Researcher: The target is an HTH marR-type domain-containing protein from Sphingomonadales, possibly just one domain of it.

Target sequence: MKDTEQTKSALLSIRKIEKIKISVLGECYSTLGNVVWQILCEIYLRTIDGVDFSGRDLAQSIFLTESLTMRFTAVLEAEGLIESSGETVSELDGHLSLTELGVLKVSQIIAESANESSHEIDTREARAFFE

Starting minibinder: MKVSREQLKAIVEQLAEVPEAGVTDPLEIQLATAESLKKEGKADASKAFLYLPVWLAMNDPGQFDRIMEAVETDKDRAVELLERSYARI

In silico complex, binder last:
């Protein structure tokens, strides 16, 4: 059925995107999972707009406790992916931003994911076939 | 996650030096331990330790508390609990 083939194509694309995240973020993503990606994305959005974004704001945006959120940010700081304007990572009111490395890695995942969606299956040719 | 026995012992020794039960935020204890390990030149142990409380909070709530209790009463047991936890990561 045409819908079954579209579902399979979408699932294969999702699987390849997960592999990209693992490849770019390594053990951090493979061990701690999707919350890492969520945090990096939320910080990325505020970093590029120059908007203040605290650990307290982050916890609210991802629906986690402040304590658990700051445990994740401690790992991400140790991996060199984020930084804070506060004196320590435990300062919930310090402003979070991605480091240059963090921006590079998030941007790389986004770029590779967009290319995989375009090149994994020739969507234009596949679409024409099914019309 | 593979962490050597020597690194596990270093983590336990640092956790045993945590002051002020009941007043200190567990996150601050966690970060202070990681910082102390890093300052002692044990950067790999420090990073491996930062992953543990996060992973346990998501996957085995209460296990970190059991590890901290063991640190206070039986350091060899604490090393064993850490080793088994890291094997799951």
């Amino acid at each position: 059925m045409k819908d079954t083939e579209q579902t399979k194509s979408a699932l294969l694309s999702i699987r390849k995107i997960e592999k990209i995240k693992i490849s770019v973020l390594g053990e951090c993503y493979s061990t701690l999972g999707n919350v890492v990606w969520q945090i990096l994305c939320e910080i990325y959005l505020r970093t590029i707009d120059g908007v203040d974004f605290s650990g307290r704001d982050l916890a609210q945006s991802i629906f986690l406790t402040e304590s658990l959120t700051m445990r994740f940010t401690a790992v991400l700081e140790a991996e060199g992916l984020i930084e804070s304007s506060g004196e320590t990572v435990s300062e919930l009111d310090g402003h979070l931003s991605l480091t240059e490395l963090g921006v590079l890695k998030v941007s790389q995942i986004i770029a590779e994911s967009a290319n995989e969606s375009s090149h994994e299956i020739d969507t234009r040719e596949a679409r024409a076939f099914f019309e | 996650m593979k962490v050597s026995r020597e690194q596990l012992k270093a983590i336990v020794e640092q956790l045993a030096e945590v002051p002020e039960a009941g007043v200190t935020d567990p996150l601050e204890i966690q970060l202070a331990t990681a910082e102390s390990l890093k300052k002692e030149g044990k950067a790999d142990a420090s990073k491996a330790f930062l992953y543990l409380p996060v992973w346990l909070a998501m996957n085995d709530p209460g296990q970190f508390d059991r590890i901290m209790e063991a640190v206070e009463t039986d350091k060899d047991r604490a090393v064993e609990l850490l080793e088994r936890s890291y094997a799951r990561i």

All structures and binding effects here are model predictions, and experiments might show something different.

The first candidate is L27W, in the binder's second helix, where the leucine rests against the target's M70 and R71. What happens?

Modeller: Predicted binding is about the same, so the starting design stays. Tryptophan touches the same residues, and binder Q30 gains a hydrogen bond to target R71. The site seems to have room for a large ring without rewarding it.

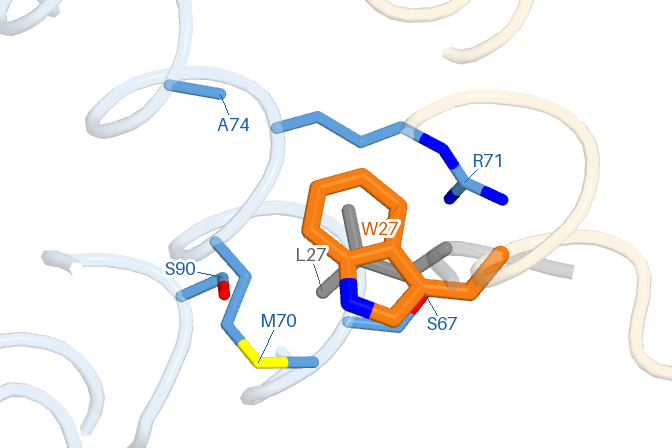
Binder mutation L27W near target S67, M70, R71, A74 and S90, with the old side chain gray, the new one orange and target residues blue. Only one of the repeated predictions is pictured each time, with dashes for its possible hydrogen bonds; some don't hold up in repeat predictions, and the text doesn't count them.

Researcher: What about L50M, M58F and I89L together? Binder L50 and M58, in helix 3, touch target A74 and F72 respectively, while I89, at the chain's end, touches target T31.

Modeller: The combination is predicted to diminish binding and is dropped. M50 shifts to target V75 and E79, F58 reaches V35, L64, L68 and F72, and L89 keeps T31. Meanwhile, binder helix 2 loses contacts with target M70, R71 and S90. That may offset the phenylalanine's wider reach, but no single mutation can be blamed.

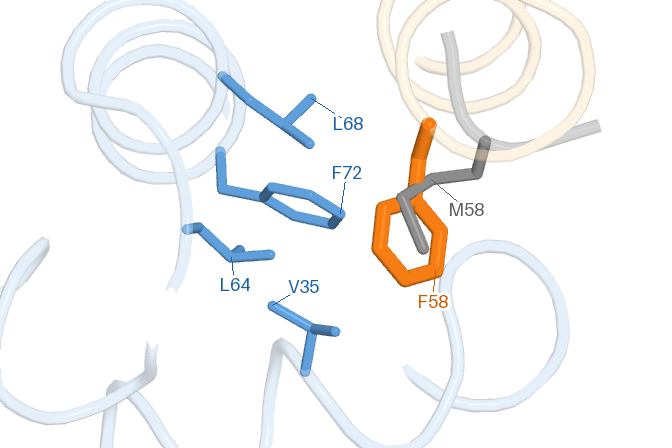
Binder M58F with target V35, L64, L68 and F72.

Researcher: Next is Y51M, in helix 3. The tyrosine lies against target C28, T31, L32 and V75 and hydrogen-bonds to E79.

Modeller: This is predicted to diminish binding sharply, so tyrosine stays. Methionine touches target E27, C28 and T31 but lets go of L32, V75 and E79. Tyrosine probably suits this spot because its ring covers a largely nonpolar patch while its hydroxyl meets a carboxylate. Methionine has neither feature.

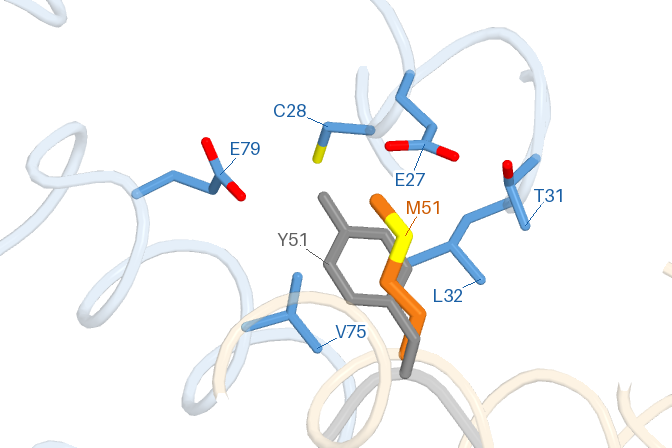
Binder Y51M with target E27, C28, T31, L32, V75 and E79.

Researcher: How do Q63M, A87G and I89M fare? Binder Q63 in helix 4 and A87 in helix 5 have no regular contact with the target, and I89 touches its T31.

Modeller: Together they are predicted to boost binding, making this the best design so far. M89 still touches target T31, while M63 and G87 stay off the interface. Binder Y51 gains packing against target E79, and binder L31 leaves target S90. A more flexible chain end might settle more easily, but the mutations' contributions can't be separated.

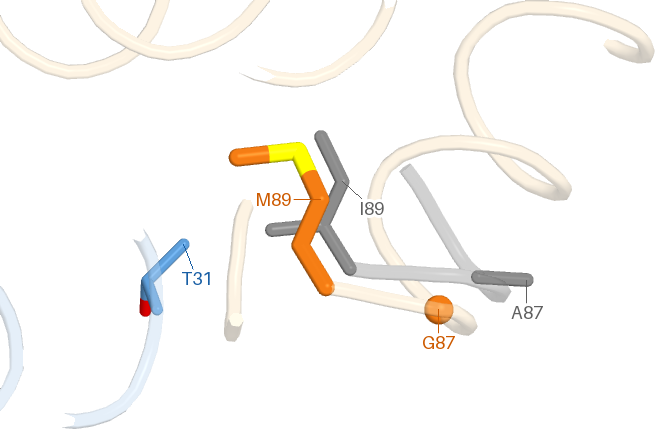
Binder I89M and A87G with target T31.

Researcher: On that design, what does A70G do? This helix 4 alanine has no lasting contact with the target.

Modeller: It leaves predicted binding essentially unchanged and isn't kept. Glycine also stays clear of the target, though binder L27 loses touch with target R71. Glycine tends to loosen helices, but no clear cost appears here.

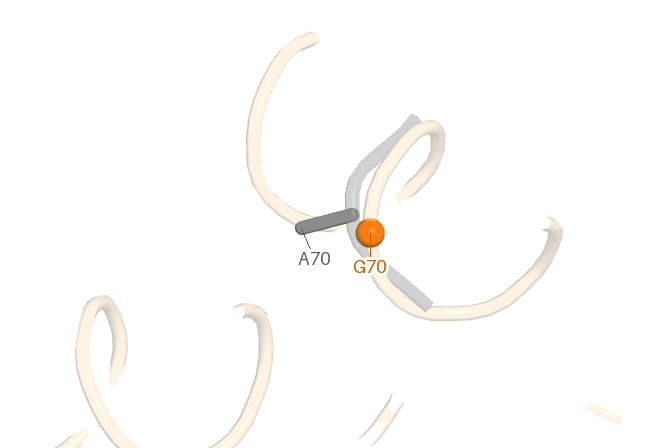
Binder A70G, with no target residue close enough to draw.

Researcher: And Q30Y? The glutamine, in binder helix 2, leans on target R71.

Modeller: The mutation is predicted to diminish binding greatly and is discarded. Tyrosine finds no consistent partner. Binder P53 gains a backbone hydrogen bond to target R71, but binder L50, Y51 and W55 lose packing against target A74, E79 and L32, respectively. The ring may fit poorly beside the arginine and shift the neighbouring helix.

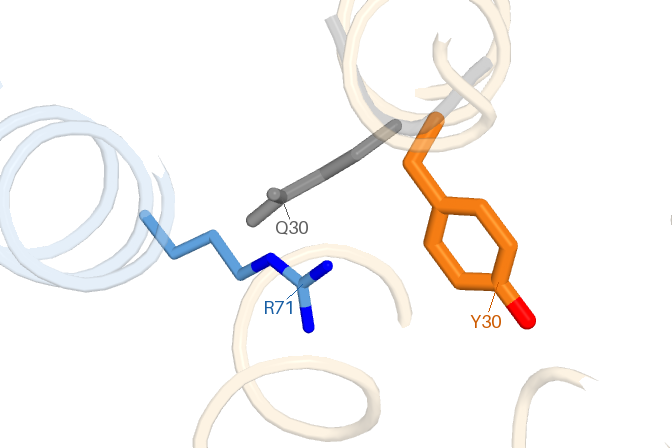
Binder Q30Y with target R71.

Researcher: Now take L31M, K47N and Y51W. Binder L31 grazes target A74 and E91, K47 forms a salt bridge with target E79, and Y51 hydrogen-bonds to that glutamate from its nonpolar patch.

Modeller: They are predicted to diminish binding severely, and none is kept. The binder can't be placed reliably, so there are no new contacts to describe. Asparagine lacks lysine's charge and tryptophan lacks tyrosine's hydroxyl, so target E79 plausibly loses both partners, though the individual effects are unknown.

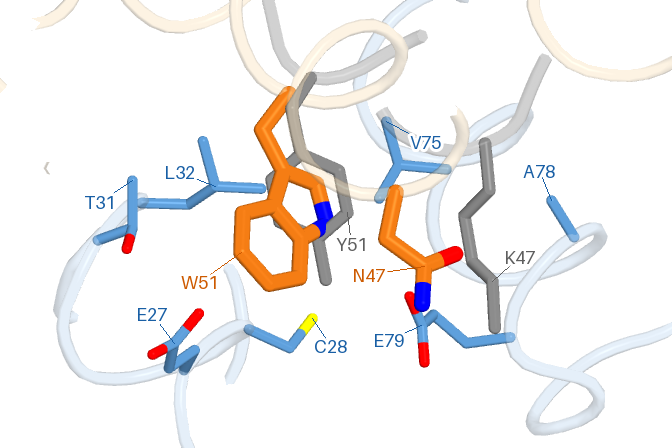
Binder Y51W and K47N with target E27, C28, T31, L32, V75, A78 and E79.

Researcher: What about Y51P alone, replacing the binder tyrosine that contacts target C28, T31, L32, V75 and E79?

Modeller: Proline is predicted to diminish binding drastically, so tyrosine remains. No dependable bound arrangement emerges. As with methionine, the ring and hydroxyl are gone, and proline may also distort helix 3 because it can't donate a backbone hydrogen bond.

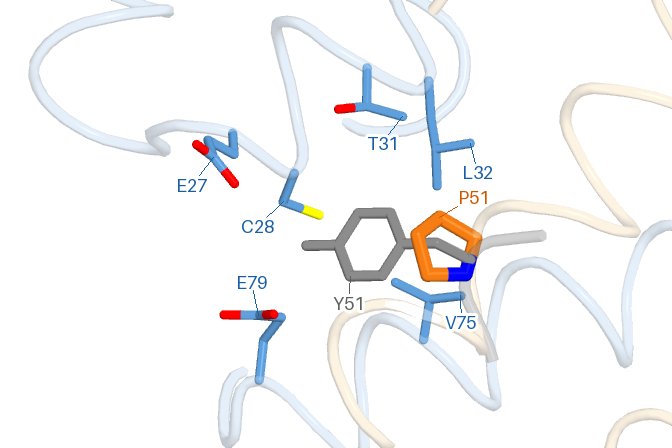
Binder Y51P with target E27, C28, T31, L32, V75 and E79.

Researcher: The next candidate is A57E, in helix 3. The alanine only brushes target L68 and R71.

Modeller: It is predicted to diminish binding and is set aside. Glutamate does form a salt bridge with target R71 and touches L68, and binder Q30 gains a hydrogen bond to R71. However, binder L50 and Y51 lose packing against target A74 and E79. The new charge pair may not repay the cost of stripping water from a carboxylate beside a leucine.

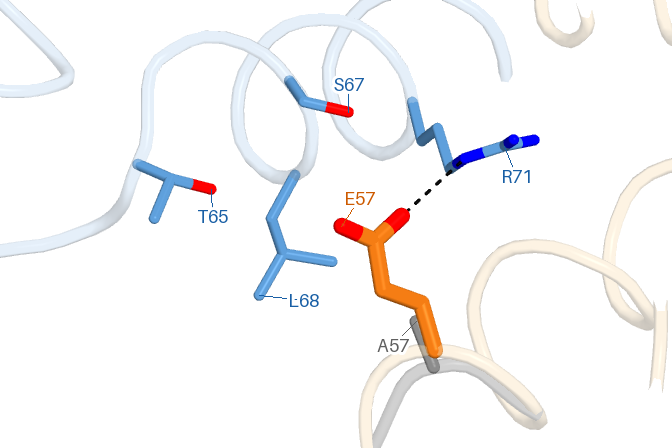
Binder A57E with target T65, S67, L68 and R71.

Researcher: How about L27K, Q30R and V54A? Binder L27 touches target M70 and R71, Q30 touches R71, and V54, in helix 3, nestles against L32, R71 and F72.

Modeller: This set is predicted to diminish binding heavily and goes no further. The binder's position becomes uncertain. Positive charges beside target R71 could repel it, and alanine would fill less of valine's hydrophobic niche. Either could contribute.

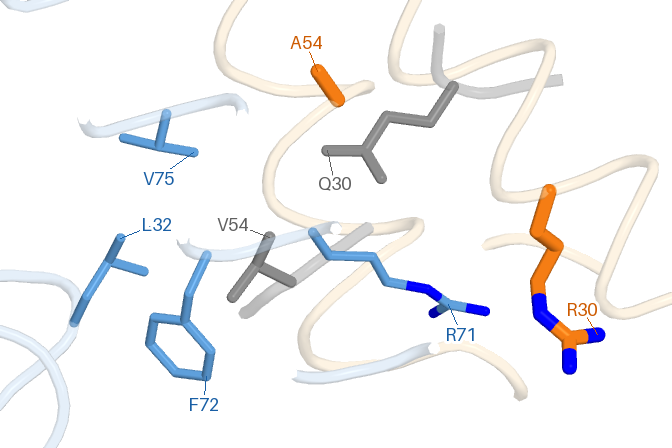
Binder V54A and Q30R, with the variant laid onto the earlier design's pose, beside target L32, R71, F72 and V75.

Researcher: What does L31I do? That helix 2 leucine makes only glancing contact with target A74 and E91.

Modeller: The swap is predicted to diminish binding, so leucine stays. Isoleucine just skims target S90. Binder K47 loses its salt bridge with target E79, and binder L50 and Y51 lose packing against A74 and E79. Branching close to the backbone may alter how the binder's helices sit together, which would explain effects beyond the mutated site.

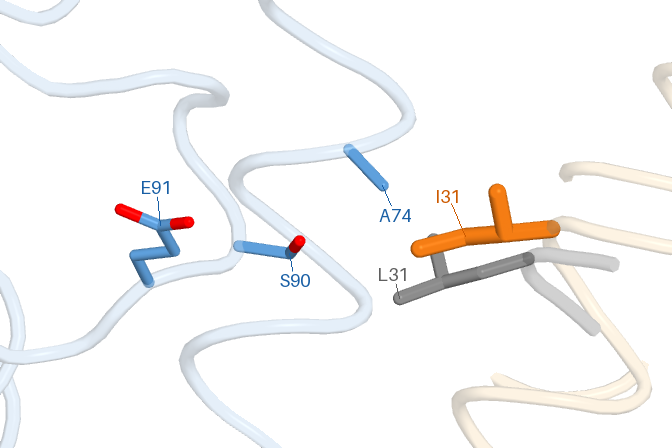
Binder L31I with target A74, S90 and E91.

Researcher: Then there is P19A, in binder helix 1, where the proline has no persistent target contact.

Modeller: Alanine is predicted to boost binding, and this becomes the best design so far. It stays off the interface too. Binder P26 now touches target R71 and binder Q30 hydrogen-bonds to that arginine's backbone, while binder L50 and Y51 lose packing against A74 and E79. Those losses also appeared in candidates with weaker predicted binding, so the contacts don't settle the cause. Alanine may simply suit the helix better.

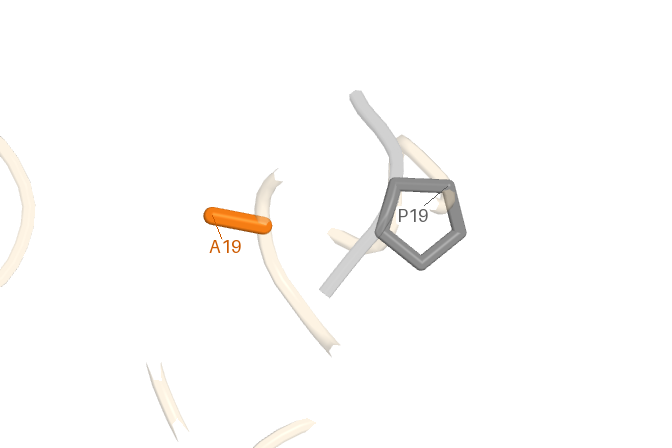
Binder P19A, with the old binder laid onto the new pose and no target residue close enough to draw.

Researcher: From there, what about L27I? The binder leucine still sits against target M70 and R71.

Modeller: This one is predicted to diminish binding and isn't adopted. Isoleucine keeps both partners, but binder P26 loses its contact with target R71 and binder Q30 its hydrogen bond to the R71 backbone, despite added packing along helix 3. Since tryptophan was tolerated earlier, the difficulty is more likely branching near the backbone than size.

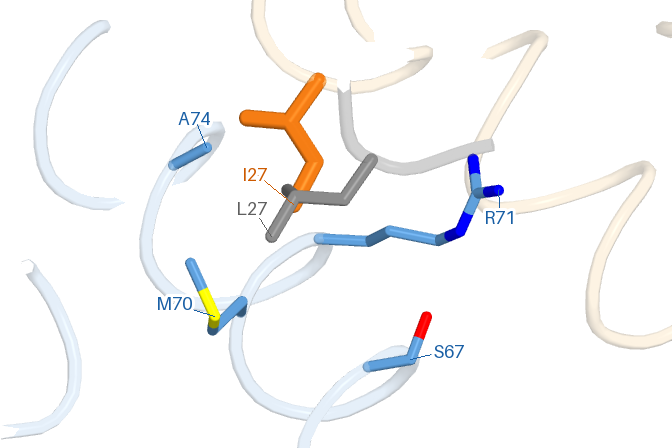
Binder L27I with target S67, M70, R71 and A74.

Researcher: And P53A? This proline lies within binder helix 3, in faint contact with target R71.

Modeller: The mutation is predicted to boost binding, giving a new best design so far. Alanine hardly touches R71 either. Binder L27 gains target S67, and binder K47 gains target A78. Binder Q30 trades its packing and backbone hydrogen bond at R71 for a different hydrogen bond to that residue, while binder P26 lets go of it. Removing proline probably makes the main binding helix more regular.

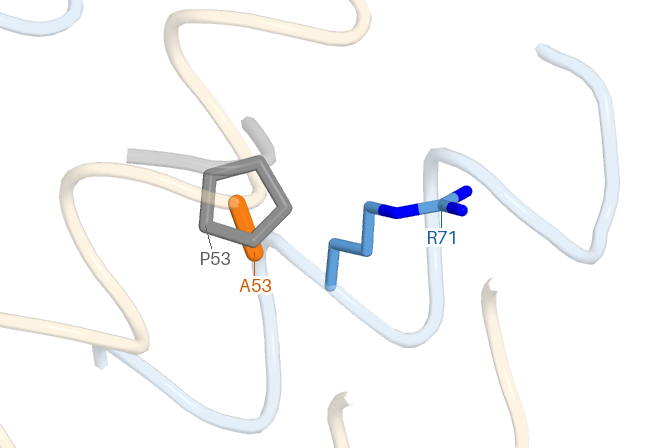
Binder P53A with target R71.

Researcher: What if that alanine, at the fringe of target R71, is replaced in turn with A53I?

Modeller: Predicted binding holds about level, and alanine is retained. Isoleucine makes fuller contact with R71, but binder A57 loses its own contact there. That fits the idea that the earlier gain came from removing proline, with the replacement's size mattering little.

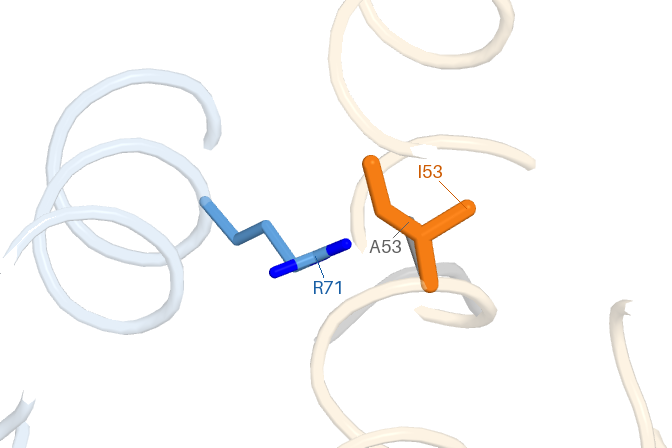
Binder A53I with target R71.

Researcher: Consider Q30Y, L50I and A57I. Binder Q30 hydrogen-bonds to target R71, L50 touches target A74, and A57 rests against R71.

Modeller: The trio is predicted to diminish binding steeply and is rejected. The prediction yields no trustworthy placement. Q30Y was very costly alone in an earlier design, so it is a likely contributor. The isoleucines could add crowding, but their share is unknown.

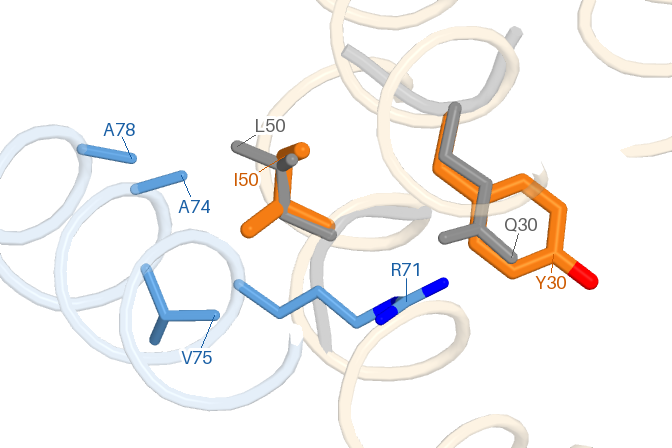
Binder L50I and Q30Y, with the variant laid onto the earlier design's pose, beside target R71, A74, V75 and A78.

Researcher: How does M58E fare? The helix 3 methionine now contacts target L32, L68 and F72.

Modeller: There is little change in predicted binding, and methionine stays. Glutamate keeps L68 and F72 but loses L32. Perhaps this position is exposed enough for the side chain's carbons to touch the target while its charge remains in water.

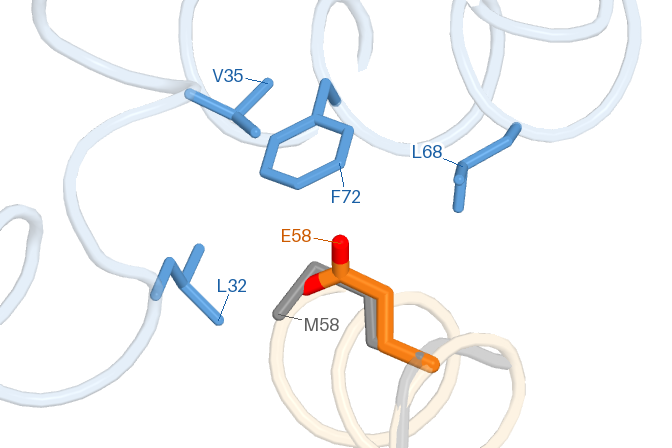
Binder M58E with target L32, V35, L68 and F72.

Researcher: What about Q30A, L31I and Y51N? Binder Q30 hydrogen-bonds to target R71, L31 lightly touches M70 and A74, and Y51 contacts C28, L32 and V75 while hydrogen-bonding to E79.

Modeller: These are predicted to diminish binding by a wide margin and aren't carried forward. No bound position can be assigned with confidence. Alanine can't supply glutamine's side-chain hydrogen bond, asparagine is probably too short and polar to replace tyrosine, and L31I was unfavorable alone. All may contribute.

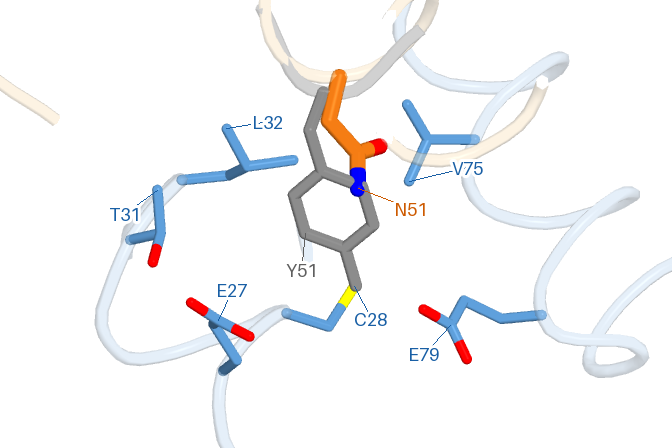
Binder Y51N, with the variant laid onto the earlier design's pose, beside target E27, C28, T31, L32, V75 and E79.

Researcher: Which design comes out best overall?

Modeller: The one carrying P19A, P53A, Q63M, A87G and I89M. It is predicted to bind far better than the start, and its modelled interface is confident.

Final sequence: MKVSREQLKAIVEQLAEVAEAGVTDPLEIQLATAESLKKEGKADASKAFLYLAVWLAMNDPGMFDRIMEAVETDKDRAVELLERSYGRM

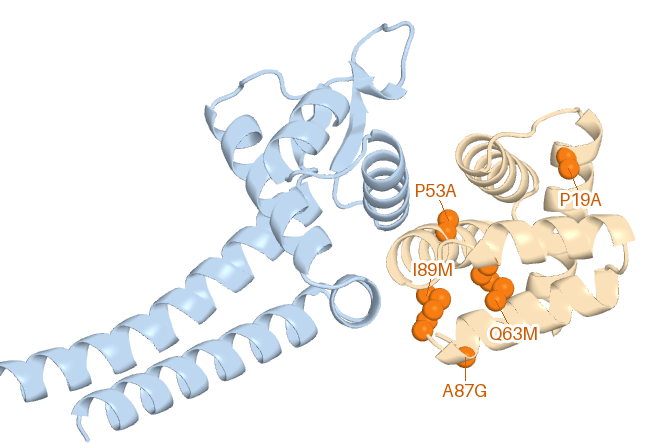
The final complex, with the target pale blue, the binder pale orange and side chains that differ from the start as orange spheres.

Researcher: So what does this target want from a binder?

Modeller: The predictions favor a regular helix laid across the nonpolar patch around target L32, F72 and V75, with polar partners for E79 and R71. Binder Y51 has the strongest support, since its ring covers the patch, its hydroxyl meets E79, and every candidate replacing it fared far worse. Binder K47 offers E79 a positive charge, V54 supplies compact hydrophobic contact with L32, R71 and F72, and L50 covers A74, though none of these was changed alone.

Around target R71, the predictions favor glutamine at binder position 30, leucine or tryptophan at 27, and alanine over glutamate at 57. Binder M58 and the terminal M1 and M89 complete the interface, with position 58 also tolerating glutamate.

They disfavor tyrosine at binder position 30, isoleucine at 27 or 31, and helical prolines at 19 and 53. The predicted gains came from changes outside or at the edge of the interface, with its central side chains preserved.